Nanobody variants against the PTS system lactose-specific EIIA component

The starting design was a 123-residue nanobody that sat with all three CDR loops against a largely helical surface of its target, the PTS system lactose-specific EIIA component from Bacillota. All structures and outcomes here are model predictions, not experimental results.

Target sequence: MMEEENKILDIESVSMSLIAHSGDARSLAFTALKKCREGDFKECDSLVESAEKASVEAHHVQTSLLINEAQGNTTPVNVLLIHAQDHLMCSMLAIDLIKEIINLEKDRKGE

Starting nanobody: EVQLVESGGGLVQPGGSLRLSCAASGFKFHRYLMSWVRQAPGKGLEWVATISQLGGFTDYVDSVKGRFTISRDNAKKSLYLQMNSLRAEDTAVYYCAASQGLQSALRGLFDYRGQGTLVTVSS

Predicted complex (target, then binder):
């Protein structure tokens, strides 16, 4: 339906979406590293792209919270939202570090 | 030596089209997300679009969605921006930029950036 503009912010749904997208991104990144170590660089590269796509989905959800607050709406903070922020930040760091490890492995193998 | 060389800018009327190109050398192009950023006269840098390493993911600033298309050719180490339905507010110097992280690209933090090509949209 074409009603996204009218949706009311739902902190539980936003938090679960952040956790889900962040978890997907982290899982794909670790799988990419496994493929890299196995020498399957084409699958590795594809999985890195998928991890980054999932990370963008989490980023878009996070951006919606920031836009909502910039529009004057207070975001209620609870333990679930804080937990979701931790998942988001940790997954972003994990992707960055895994990509560095993949680059090191590729350098060692001349890829 | 890392080089990013933009071309294809020029003067165009509102509603017109341009295609920008960026030739890359001196680094492993296929390992980088590539972006276009722009700087209007007297303004700061604005992120325009990013394309992932294999081209499977693209993202755009809302103001250009549906009008601009980013693409890349890893064999030719080239990045492109097809700009359609150009508006006066698209007037800017457009830069080709490279980053290793998507979050860095979205924040305008790049490892390499070219010298830019001027796009002027004017009657």
């Amino acid at each position: 339906m074409m009603e996204e503009e009218n949706k009311i912010l739902d902190i539980e749904s936003v938090s679960m979406s952040l956790i889900a997208h962040s978890g997907d991104a982290r899982s794909l990144a670790f799988t990419a590293l496994k493929k890299c170590r196995e020498g399957d660089f084409k699958e590795c590269d594809s999985l890195v792209e998928s991890a980054e796509k999932a990370s963008v989905e989490a980023h878009h959800v996070q951006t919606s919270l920031l836009i909502n607050e910039a529009q004057g709406n207070t975001t209620p903070v609870n333990v679930l939202l804080i937990h979701a922020q931790d998942h988001l930040m940790c997954s972003m760091l994990a992707i960055d570090l895994i990509k560095e490890i993949i680059n090191l492995e590729k350098d060692r193998k001349g890829e | 030596e890392v080089q990013l060389v933009e071309s294809g800018g020029g003067l165009v009327q509102p509603g017109g089209s341009l295609r920008l190109s960026c030739a890359a050398s001196g680094f492993k192009f296929h390992r980088y997300l590539m972006s276009w950023v722009r700087q209007a006269p007297g303004k700061g840098l604005e992120w325009v679009a990013t394309i992932s390493q294999l081209g499977g993911f693209t993202d755009y600033v809302d103001s250009v969605k549906g009008r601009f298309t980013i693409s890349r050719d890893n064999a030719k180490k080239s990045l492109y921006l097809q700009m359609n339905s150009l508006r006066a507010e698209d007037t800017a110097v457009y830069y080709c930029a490279a980053s290793q992280g998507l979050q860095s690209a979205l924040r305008g933090l790049f490892d390499y950036r070219g010298q830019g090509t001027l796009v002027t949209v004017s009657s």

Residues are numbered sequentially along each chain, not by an antibody scheme. In CDR1, Lys28 and Arg31 reached the target's C-terminal end. CDR2 gathered hydrogen bonds around target Glu49, with binder Phe57 and Asp59 farther along that helix. CDR3 met target Val56, His59, Met92, Lys99 and Asn103. Each mutant was made from, and compared with, the best design so far, called the incumbent.

L54Q, in CDR2, left predicted affinity about level. Binder Leu54 had rested against target Asp45 and Glu49 and hydrogen-bonded to Glu49 through its backbone. Glutamine gave up the Asp45 contact but kept the hold on Glu49, suggesting that the backbone mattered more than the side chain. Leucine stayed.

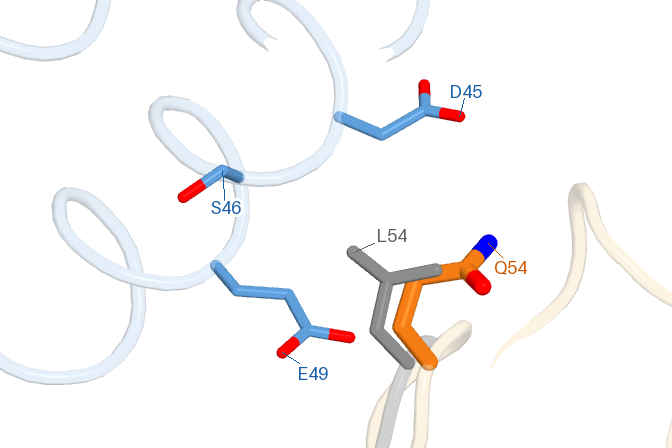
L54Q near target Asp45 and Glu49, with the old side chain gray, the new one orange and target residues blue. Each close-up shows one of several predicted models, with close polar atoms joined by dashes; only those that persist from model to model count as bonds in the text.

F57D, also in CDR2, ranked lower. The phenylalanine ring had lain against target Lys53 and Val56, and the mutant could not be placed with confidence. A short, charged aspartate is probably a poor cover for valine and the hydrocarbon part of lysine.

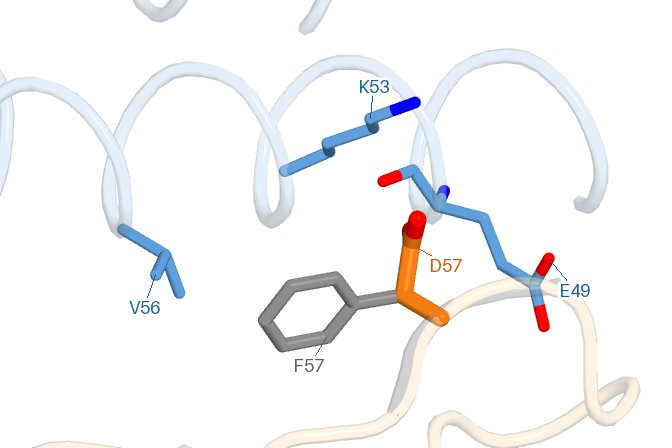
F57D laid onto the earlier design's pose, with target Glu49, Lys53 and Val56.

D59Y came out behind in the prediction. Binder Asp59 had formed a hydrogen bond with target His60. A bulky tyrosine may be unable to reproduce it, although the mutant's position was too uncertain to tell.

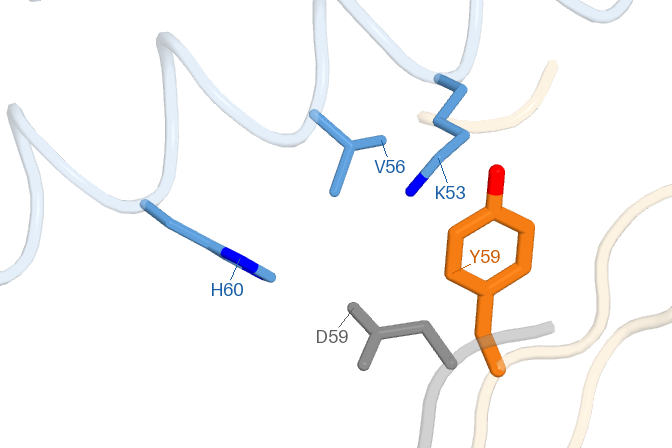
D59Y beside target Lys53, Val56 and His60.

G101S, in CDR3, was predicted to improve binding. Glycine had only grazed target Lys99, while serine brushed both Asp96 and Lys99. Such light contacts do not explain the gain, though serine might steady the loop and offer a hydroxyl to its charged neighbours. This mutant became the incumbent.

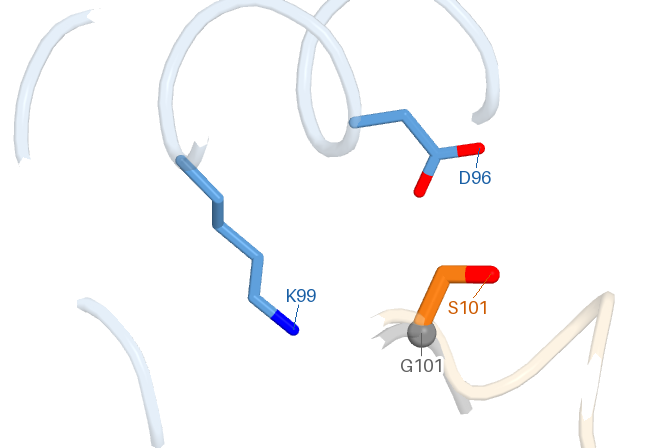
G101S with target Asp96 and Lys99.

L54Y ranked about even with the new incumbent and was not kept. Tyrosine reproduced leucine's packing against target Asp45 and Glu49, along with the backbone hydrogen bond. Aliphatic, polar and aromatic side chains had now fared alike, consistent with a position that works mainly through its backbone.

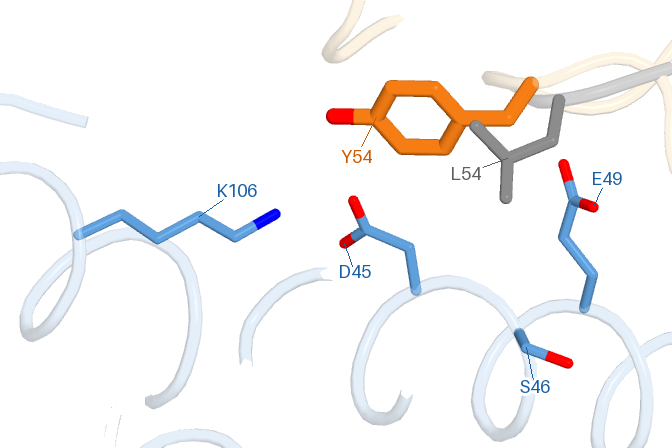
L54Y near target Asp45, Glu49 and Lys106.

With R31H, in CDR1, predicted affinity fell sharply. Binder Arg31 had lain along target Lys106, formed a salt bridge with Asp107 and hydrogen-bonded to the backbone of Glu111. No dependable pose emerged for the mutant. Histidine, shorter and mostly uncharged, probably could not take over those roles.

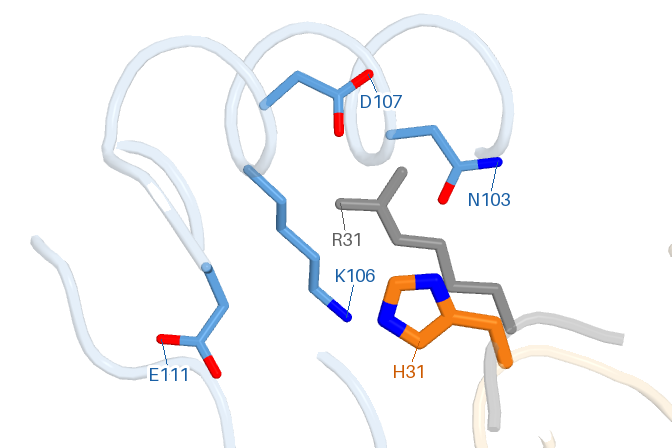
R31H among target Lys106, Asp107 and Glu111.

G55Y ranked far lower. The backbone of binder Gly55 had contributed to the CDR2 hydrogen bonds around target Glu49, and with tyrosine the model no longer settled on an arrangement. Glycine allows tight turns and close approach, so a large ring may have distorted or crowded the loop.

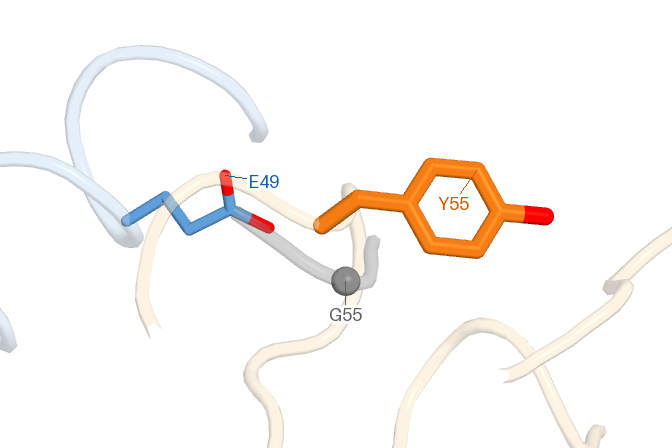
G55Y next to target Glu49.

S52M+F57M came out far behind in the prediction. Binder Ser52 had touched and hydrogen-bonded to target Glu49, while binder Phe57 had covered target Lys53 and Val56. The methionines removed both a hydroxyl and a ring, and their own contacts were uncertain. Neither swap was tried alone, so the loss cannot be divided between them.

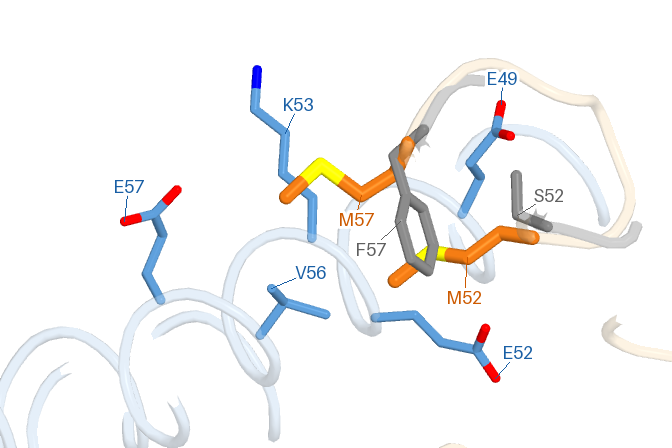
S52M+F57M with target Glu49, Glu52, Lys53 and Val56.

D59P was predicted to impair binding. In this incumbent, binder Asp59 only skimmed target Val56 and His60, and the mutant had no trustworthy placement, so contacts explain little. Proline lacks a backbone NH and may have disturbed the strand leaving CDR2.

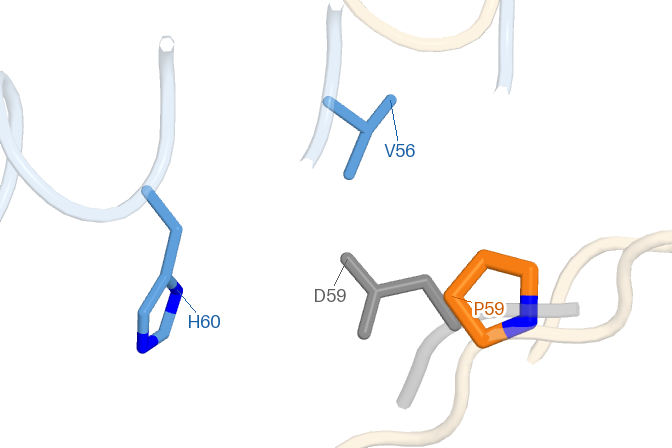
D59P near target Val56 and His60.

For R31L+L54T, predicted affinity fell steeply, and the complex could not be modelled reliably. Leucine cannot supply arginine's salt bridge to target Asp107 or its hydrogen bond to Glu111. The earlier single swaps point to binder position 31 as the likelier cause, but an effect of threonine beside target Glu49 was not ruled out.

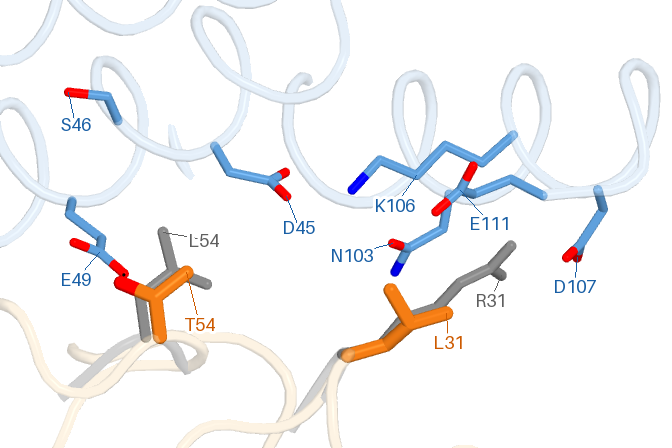
R31L+L54T with target Asp45, Glu49, Lys106, Asp107 and Glu111.

R31Y+Q53R ranked far below the incumbent, with no clear binding geometry. Tyrosine removed the positive charge facing target Asp107. Binder Gln53 had made only glancing contact with target Val48, Glu49, Glu52 and Lys99, and a longer arginine may have crowded that spot. Either swap, or both, could have been responsible.

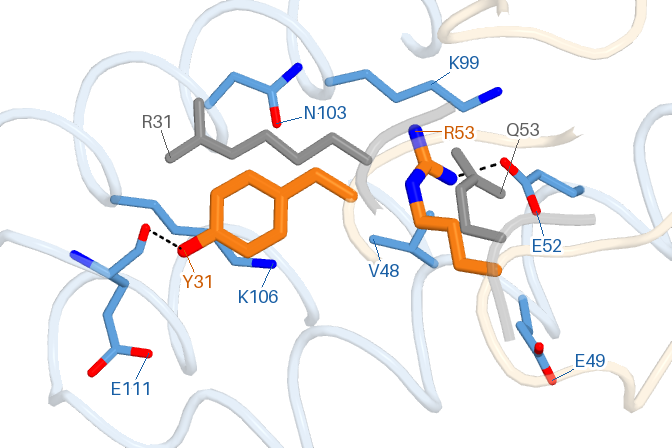
R31Y+Q53R near target Glu49, Glu52, Lys99, Lys106 and Glu111.

R31K was predicted to impair binding severely. Lysine retained the positive charge, yet the mutant could not be positioned with any certainty. Charge alone therefore seemed insufficient. Arginine's broad guanidinium group may be needed to engage target Asp107 and the Glu111 backbone at once.

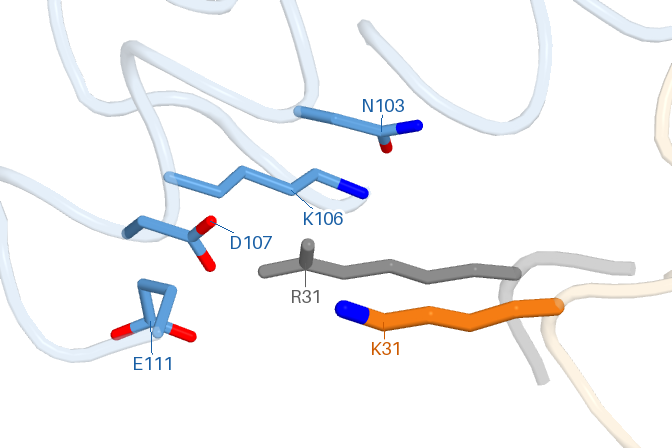
R31K beside target Lys106, Asp107 and Glu111.

Q103K, in CDR3, came out a long way behind in the prediction. Binder Gln103 had leaned on target Met92, and the lysine's contacts were unresolved. A charged group may be costly to bury against methionine, even with the acidic target Asp96 nearby.

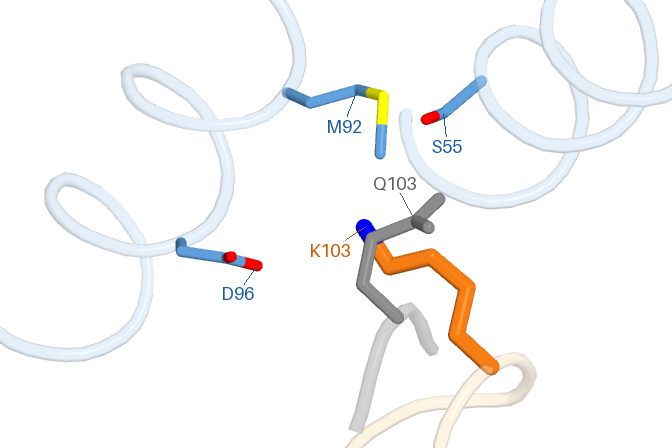
Q103K with target Ser55, Met92 and Asp96.

With F57W, predicted affinity rose. Tryptophan kept the packing against target Lys53 and Val56, extended it to Glu49 and Glu52, and made hydrogen bonds to Glu52 and the Glu49 backbone. Elsewhere on the binder, Gln53 gained a hydrogen bond to target Glu52, while Leu33 lost its contact with that residue. A larger ring bearing an NH plausibly suits this mixed nonpolar and acidic patch. The swap joined G101S in the incumbent.

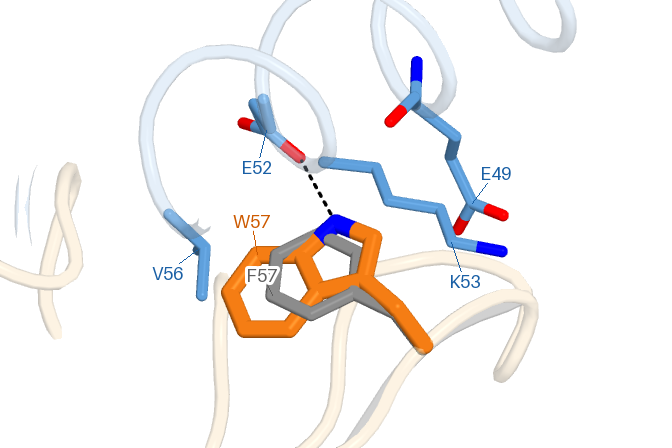
F57W against target Glu49, Glu52, Lys53 and Val56.

H30N+F110Y, in CDR1 and CDR3, ranked much higher and became the incumbent. Neither position made lasting contact with the target before or after. Instead, binder Lys28 gained a salt bridge to target Asp107, binder Arg31 settled against target Asn103, and binder Ser101 hydrogen-bonded to target Asp96. Binder Gly55 lost its bond to target Glu49, and binder Leu102 its packing against target Val56. The effect was presumably indirect, perhaps through loop shape, and cannot be credited to either swap alone.

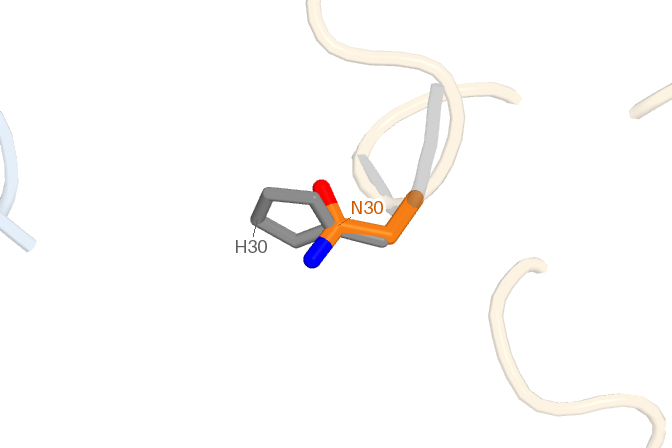
The H30N swap, with no target residue close enough to be drawn.

W57F, a return to phenylalanine, made predicted affinity fall sharply. The smaller ring still touched target Glu49, Glu52, Lys53 and Val56 but lacked tryptophan's hydrogen bonds, suggesting that the indole NH mattered beyond packing. Other contacts shifted too. Binder Lys28 traded its salt bridge with target Asp107 for a bond to the Glu111 backbone, and binder Arg31 left target Asn103 and sat close to the like-charged Lys106. Binder Leu102 lost a backbone bond to target Asp96, although binder Gly55 regained its bond to target Glu49. Tryptophan stayed.

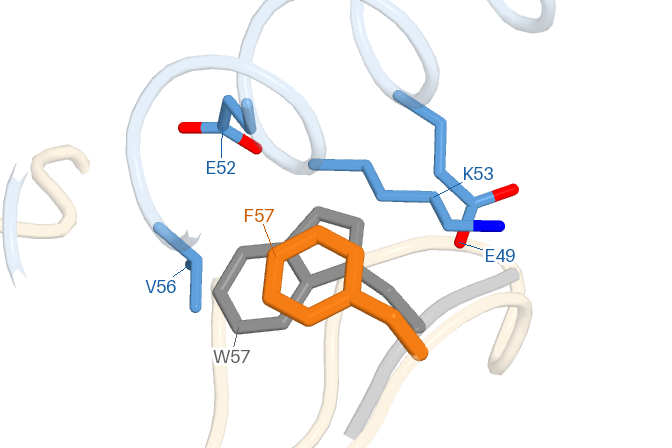
W57F against target Glu49, Glu52, Lys53 and Val56.

The best design overall carried H30N+F57W+G101S+F110Y. It ranked far above the start, and its interface was predicted with confidence.

Final nanobody: EVQLVESGGGLVQPGGSLRLSCAASGFKFNRYLMSWVRQAPGKGLEWVATISQLGGWTDYVDSVKGRFTISRDNAKKSLYLQMNSLRAEDTAVYYCAASQSLQSALRGLYDYRGQGTLVTVSS

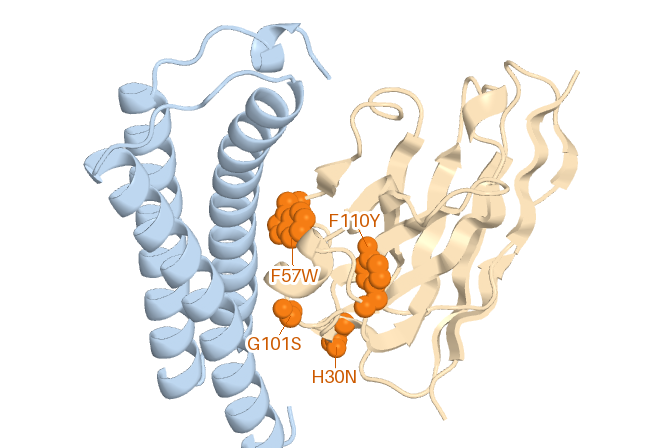
The whole final complex, with the target pale blue, the binder pale orange and side chains that differ from the start as orange spheres.

Against this target, the predictions favor a binder that meets acidic residues with all three loops. In CDR1 they favor arginine at position 31, joined by Lys28 in pairing with target Asp107. In CDR2 they favor Ser52 and the loop backbone bonding to target Glu49, glycine at 55, tryptophan at 57 for both packing and hydrogen bonding, and aspartate at 59 facing target His60. In CDR3 they favor a small hydroxyl at 101 for target Asp96 and neutral glutamine at 103 against target Met92. Binder Asn30 and Tyr110 are favored as a pair, despite making no steady target contact.

Binder position 54 tolerated glutamine and tyrosine without gain. The predictions argue against replacing Arg31, even with lysine, and against a bulky ring at 55, aspartate or a smaller ring at 57, tyrosine or proline at 59, and lysine at 103.